Side-chain changes in a nanobody designed against Hfq

A phenylalanine on a strand of the RNA-binding protein Hfq offered a binder two things at once: a residue to pack against and a backbone to pair with. Beside it lay a helix rich in polar and charged side chains. A 126-residue nanobody was modelled against this site and then mutated. All structures and binding outcomes described here were computed, not measured.

Target sequence: MKATYNIQDYFLNQLRKDSVPTTVFLISGYQLRGLIKSFDNFTVILESEGKQQLIYKHAISTFAPARNVTLYEQETETEEVTR

Starting nanobody: EVQLQASGGGLVQAGGSLRLSCAASGRTSSIYQVAWFRQAPGKEREFVTAIRWSDGSTSYTDSVKGRFTISRDNAKNTVYLEMNSLKPEDTAVYYCATLPAGPSTPSPFRRLYDYWGQGTQVTVSS

Predicted starting complex, target first:
């Protein structure tokens, strides 16, 4: 199968799944820090200290995760497969 | 929490057809994508097909294109997999899984799915 995916969705889903602490920079210059809990095509749910905020993607300039995420992964076995 | 119930497996002759169902219950408002994966004996669980809940867009692994069709019934919170022209190579336990974020295309990456149903066995005799 060809790996047909959106790089933004892949990036955000990794942040969500792995609970990567992330700083969200708004186009206004304001910064929000937390965990990405969900998203769709237009919005992101960010949780900080147990409180959730819905952020419209058009207001976001940058996602800055606290640690690097895998940008590309070929559609193969898991990275820990031992042969 | 989402609970998934896969059903409809069985024994069928090569060239035959089966229809699998994946019924979702619980917090179904958090379902964005549903996928079918399968695991043959001695192999890793592999992606088969996925459907995005919102608009019904689909993605298929190459080996099933033209033979398998995924569909949804939003009123019943159920996803179906119509399997036609079955081959012995399709023999596997079939699992459904859900992804609680709505990406723009269905995701084939199994580690990104949060909730998994119990599998249903499909056996295709030669």
């Amino acid at each position: 199968m060809k790996a047909t995916y959106n790089i933004q969705d892949y990036f955000l889903n990794q942040l969500r799944k792995d609970s990567v602490p992330t700083t969200v920079f708004l186009i206004s210059g304001y910064q929000l820090r937390g965990l990405i809990k969900s998203f769709d095509n237009f919005t992101v749910i960010l949780e900080s200290e147990g409180k959730q905020q819905l952020i419209y993607k058009h207001a976001i300039s940058t996602f800055a995760p606290a640690r690097n995420v895998t940008l590309y992964e070929q559609e193969t076995e898991t990275e820990e497969v031992t042969r | 929490e989402v609970q998934l119930q896969a059903s409809g497996g069985g024994l069928v002759q090569a060239g035959g057809s089966l229809r699998l169902s994946c019924a979702a219950s619980g917090r179904t408002s958090s379902i964005y994508q549903v996928a079918w994966f399968r695991q043959a004996p001695g192999k890793e669980r592999e992606f088969v097909t996925a459907i995005r809940w919102s608009d019904g867009s689909t993605s298929y692994t190459d080996s099933v294109k033209g033979r398998f069709t995924i569909s949804r019934d939003n009123a019943k919170n159920t996803v179906y997999l119509e399997m036609n022209s079955l081959k012995p190579e399709d023999t596997a336990v079939y699992y459904c899984a859900t992804l609680p974020a709505g990406p723009s295309t269905p995701s084939p990456f199994r580690r990104l799915y949060d909730y998994w149903g119990q599998g249903t066995q499909v056996t295709v005799s030669s």

Residues were numbered sequentially along each chain, not by an antibody scheme. The starting nanobody engaged Hfq through its CDR3 loop, with A101 and G102 against that phenylalanine, target F39, and F109 through D114 reaching along the helix. Each design was built on and compared with the best so far, called the reference.

Design 1. S104W weakened predicted binding. The CDR3 serine had hydrogen-bonded to target N6 and D9, with a further backbone bond to D9, whereas the tryptophan variant could not be placed with confidence. A bulky indole probably fitted poorly in this polar spot as the loop then stood. The starting nanobody remained the reference.

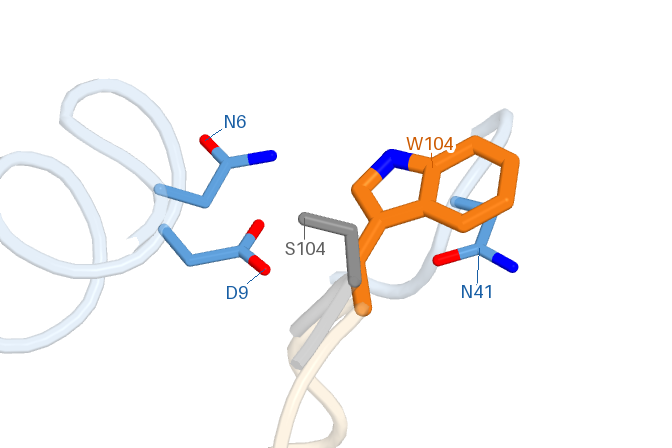
S104W near target N6, D9 and N41, with the old side chain in gray, the new one in orange and target residues in blue. Only one of the repeated predictions is pictured each time, with dashes for its possible hydrogen bonds; the text goes by what most predictions agree on, which may be fewer bonds.

Design 2. L99V and P106T, when placed in the reference, shifted predicted binding unfavorably. Both CDR3 residues had made only glancing contact, L99 with target N13 and R16 and P106 with target T4. No reliable pose emerged, and such light contacts did not explain the loss. Neither mutation was kept.

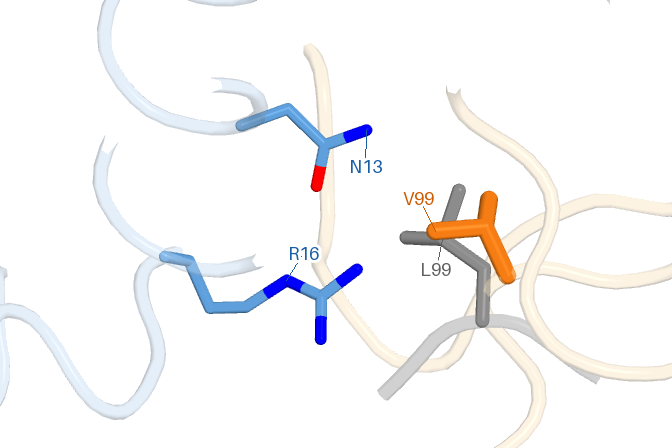
L99V beside target N13 and R16.

Design 3. For the binder carrying Y32M, modelled association was favored over the reference. In CDR1, the tyrosine had grazed target S38, and the methionine brushed S38, F39 and D40. Elsewhere, binder P108 gained packing against target A3, and binder F109 against target E73. The slimmer, flexible side chain may have let CDR3 settle differently. This design became the reference.

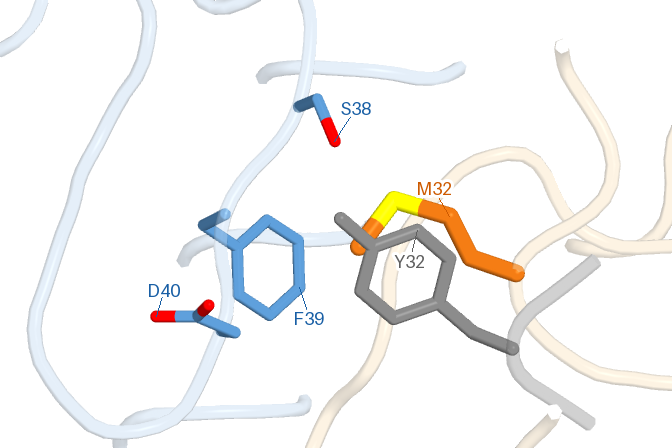
Y32M beside target S38, F39 and D40.

Design 4. S104W, now in the presence of M32, greatly weakened predicted binding. The serine had hydrogen-bonded to target D9 and made backbone bonds to D9 and N41, while the mutant had no dependable pose. The CDR1 change had evidently not made room for tryptophan, and the serine stayed.

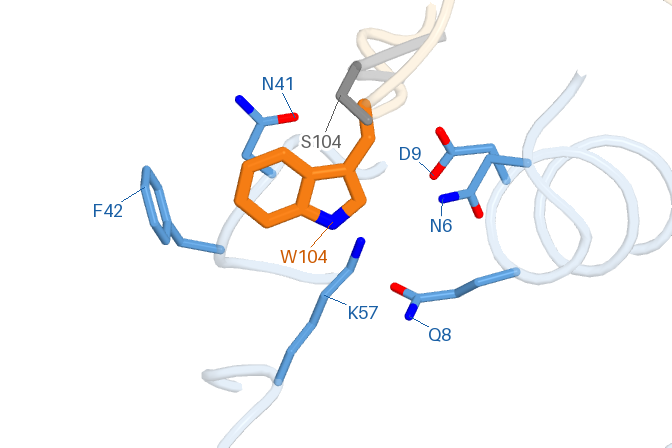
S104W among target N6, D9, N41 and F42.

Design 5. D114E shifted computed binding sharply for the worse and was discarded. This CDR3 aspartate had formed salt bridges with both R16 and K17 of the target helix. Glutamate preserved the charge, yet the binder's placement became uncertain, suggesting that one extra methylene upset the geometry of the paired bridges.

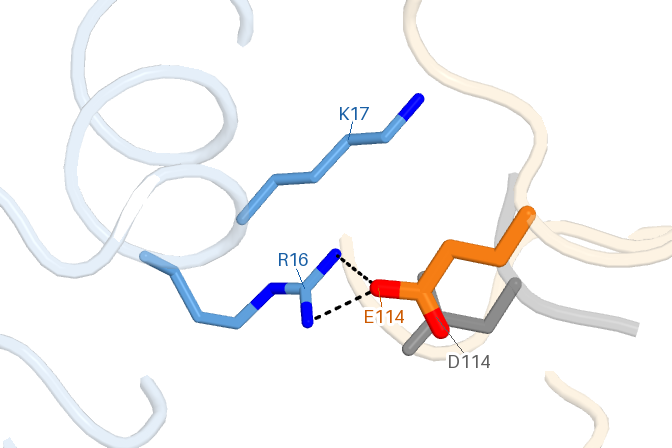
D114E beside target R16 and K17.

Design 6. With L99V and T105I, predicted association was disfavored relative to the reference, which was retained. Binder L99 had only skimmed target N13 and R16, but T105 in CDR3 had rested against target Y5 and made a backbone hydrogen bond to D9. No trustworthy pose was found. Isoleucine replaced a hydroxyl with nonpolar bulk, although either mutation could have been responsible.

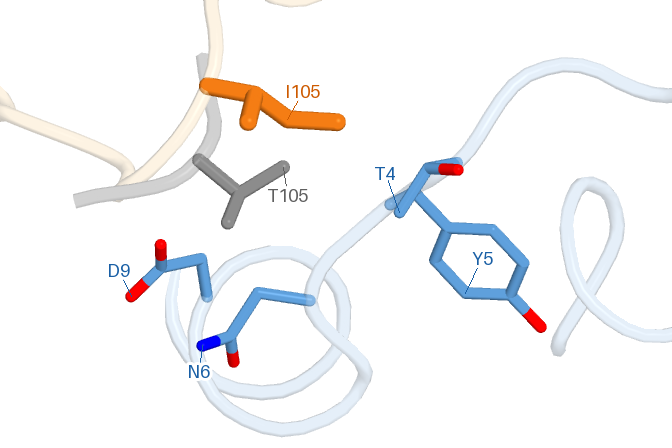
T105I near target T4, Y5, N6 and D9.

Design 7. A101S with D114Y greatly weakened modelled binding, and both were dropped. Binder A101 had packed against target F39, and D114 had bridged target R16 and K17. The variant's position was unresolved. Making a small nonpolar contact polar and removing the acid from two basic partners were both plausible costs.

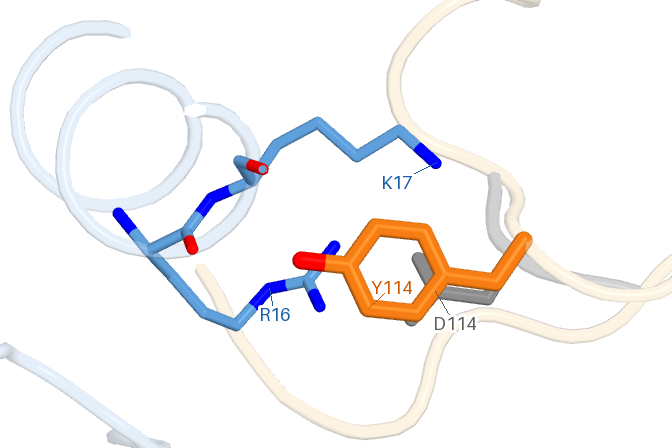
D114Y near target R16 and K17, with the variant laid onto the earlier design's pose.

Design 8. T105I and R111S, introduced into the reference, shifted predicted binding very unfavorably. Binder T105 had contacted target Y5 and D9, while R111 in CDR3 had hydrogen-bonded to target Q14 and formed a salt bridge with D18. No convincing pose remained. A short, neutral serine presumably could not replace those links, but its effect was not isolated. The pair was set aside.

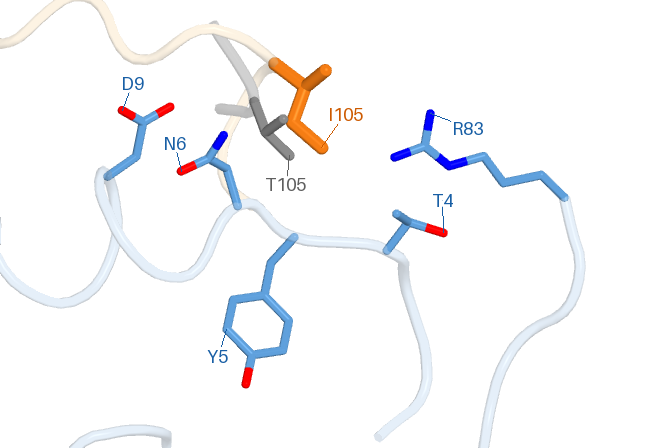
T105I with target T4, Y5, N6, D9 and R83.

Design 9. For the binder carrying G102E and D114G, computed association was strongly disfavored, so the reference stood. Binder G102 had paired backbone to backbone with target F39, and D114 had held target R16 and K17. The mutant could not be positioned reliably. Glutamate may have crowded the strand, and glycine at 114 had no charge to offer.

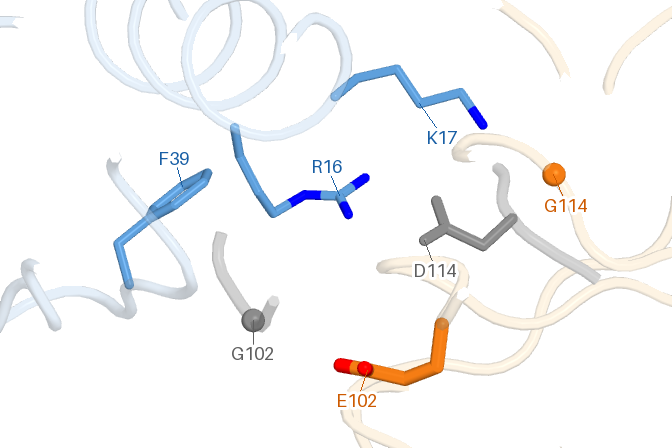
G102E and D114G near target R16, K17 and F39, with the variant laid onto the earlier design's pose.

Design 10. A101P severely weakened predicted binding and was not kept. The alanine had lain against target F39, and the proline variant lacked a credible pose. Proline restricts the backbone and removes an amide hydrogen, so it may have distorted the loop just where binder G102 met the target strand.

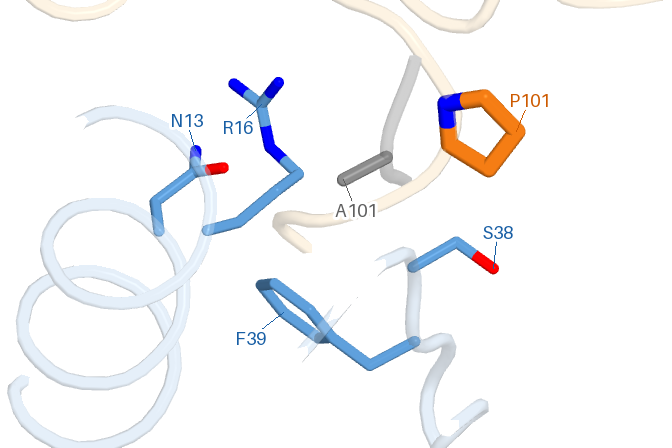
A101P near target N13, R16, S38 and F39.

Design 11. P100V and R111G produced a large unfavorable shift in modelled binding, and neither was carried forward. In CDR3, P100 had packed against target R16 and made a backbone hydrogen bond to S38, while R111 had engaged target Q14 and D18. The new contacts could not be assigned. A looser loop, a missing salt bridge or both could have accounted for the result.

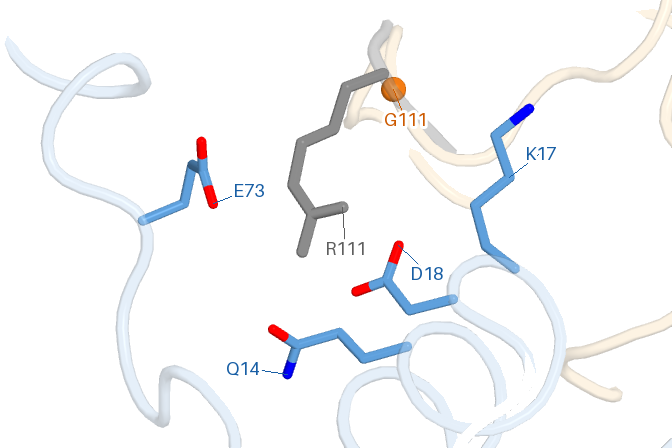
R111G near target Q14, K17, D18 and E73, with the variant laid onto the earlier design's pose.

Design 12. With P103G and S104W, predicted association was favored over the reference. Binder P103 had packed against target D9 and F39, whereas glycine only brushed these, D40 and N41. The tryptophan packed against target N6, N41 and F42 and kept the backbone bond to D9, although the serine's other hydrogen bonds were lost, as was the packing of binder T105 on target Y5. Because S104W had twice fared worse beside proline, glycine probably supplied the room or flexibility to seat the indole. The double mutant became the reference.

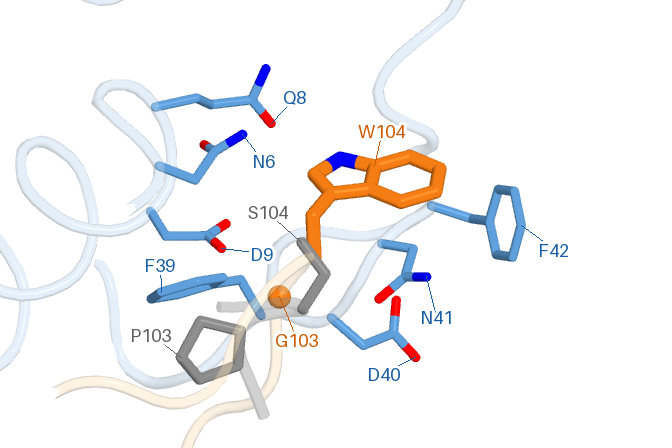
P103G and S104W among target N6, D9, F39, D40, N41 and F42.

Design 13. G102F greatly weakened computed binding and was rejected. The glycine had made the backbone hydrogen bond with target F39, and no well-defined pose survived its replacement. As with glutamate earlier, a side chain here may have prevented the close approach of the two backbones.

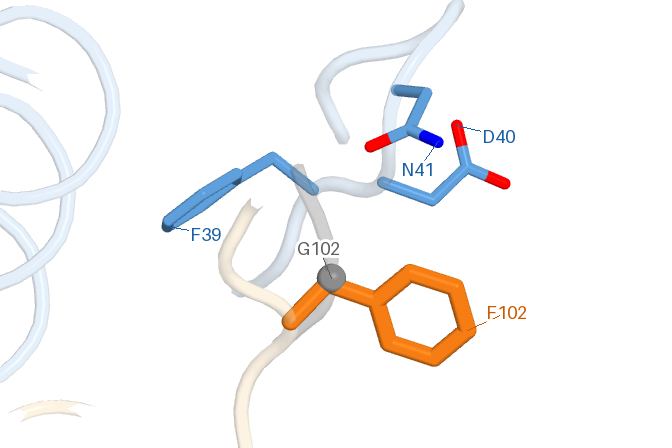
G102F beside target F39, D40 and N41.

Design 14. L99Y, when placed in the reference, shifted predicted binding very favorably. The leucine had by now packed against target N13, and tyrosine did likewise, while binder W104 gained a backbone hydrogen bond to target N41. The broad ring may have covered the asparagine and braced the loop better than leucine, or the smaller valine tried in earlier pairs. This design became the reference.

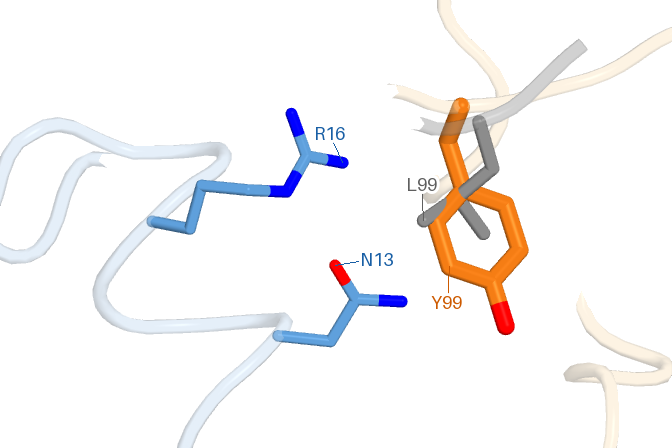
L99Y beside target N13 and R16.

Design 15. For the binder carrying R52Q and W53L, modelled association was strongly disfavored, and the reference was unchanged. In CDR2, R52 had grazed target N41 and W53 had made no lasting contact. Neither replacement touched the target steadily, and binder Y113 lost its backbone bond to target K17. The effect was probably indirect, perhaps through weaker support for CDR3.

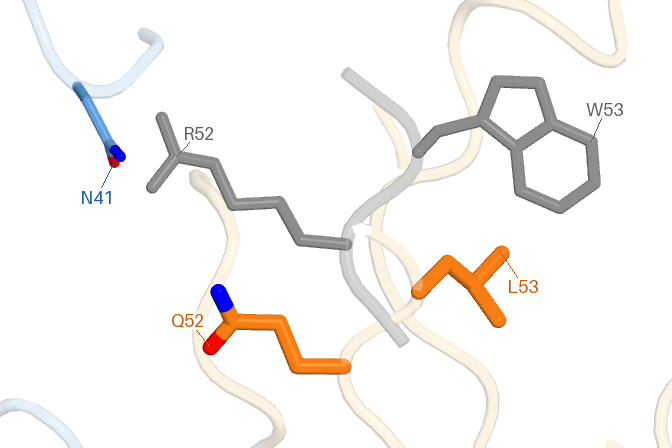
R52Q and W53L with target N41.

Design 16. A101S with G103P greatly weakened predicted binding, and both were discarded. Binder A101 had packed against target F39, and G103 had lightly touched target D9 and F39 through N41. The variant gave no reliable pose. It restored the proline beside W104, a pairing disfavored in designs 1 and 4, although the serine may also have contributed.

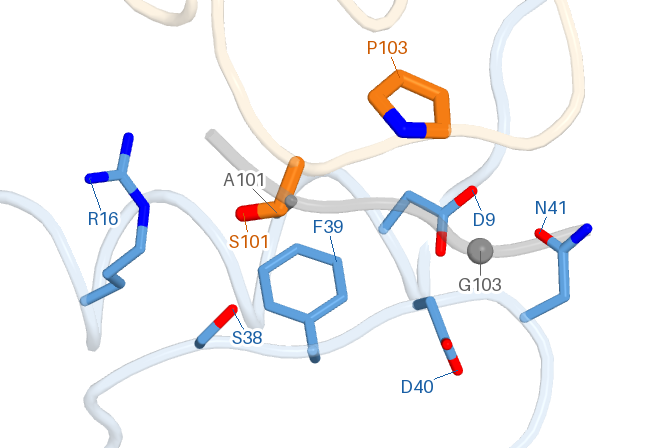
A101S and G103P near target D9, R16, S38, F39, D40 and N41.

Design 17. R52Q alone shifted computed binding unfavorably and was not kept. The faint contact with target N41 disappeared, and binder P100 no longer packed against target R16, again suggesting an indirect role for the arginine. The loss was smaller than in design 15, implying that W53L had added a cost there.

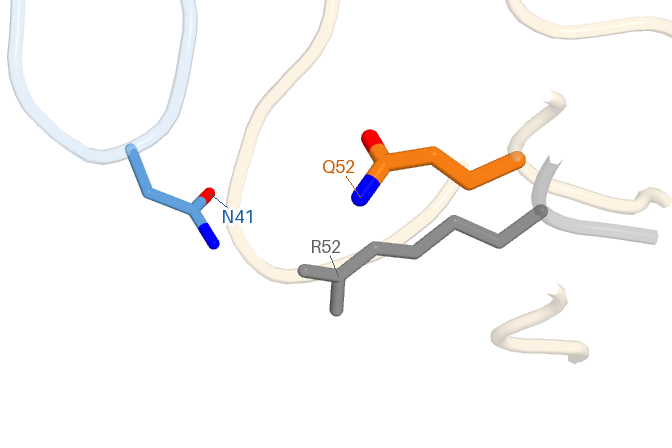
R52Q with target N41.

The best overall was design 14, which carried Y32M, L99Y, P103G and S104W and was predicted to bind far better than the starting nanobody.

Final sequence: EVQLQASGGGLVQAGGSLRLSCAASGRTSSIMQVAWFRQAPGKEREFVTAIRWSDGSTSYTDSVKGRFTISRDNAKNTVYLEMNSLKPEDTAVYYCATYPAGGWTPSPFRRLYDYWGQGTQVTVSS

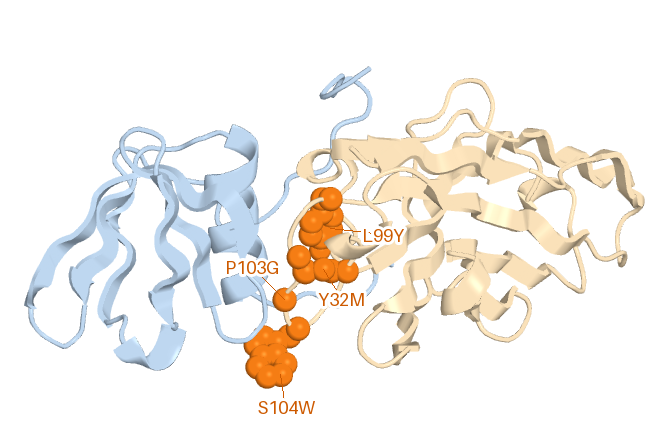
The whole final complex, with the target in pale blue, the binder in pale orange and side chains that differ from the start as orange spheres.

Against Hfq, the predictions favored a CDR3 that spanned strand and helix. At the strand, binder P100 made a backbone bond to target S38, and the small residues A101 and G102 fitted against target F39. A large aromatic at binder position 104 covered target N6, N41 and F42, but was favored only with glycine at 103. Along the helix, the preferred binder residues were tyrosine at 99 for target N13, arginine at 111 for Q14 and D18, and the short acid D114 for R16 and K17. Binder F109 and L112, never varied, supplied hydrophobic packing around target Y10.

Outside CDR3, the predictions favored methionine at 32 and retention of R52 and W53, despite their scant or absent target contact. They argued against bulk at 102, proline at 101, proline immediately before W104, and lengthening or removing the acid at 114.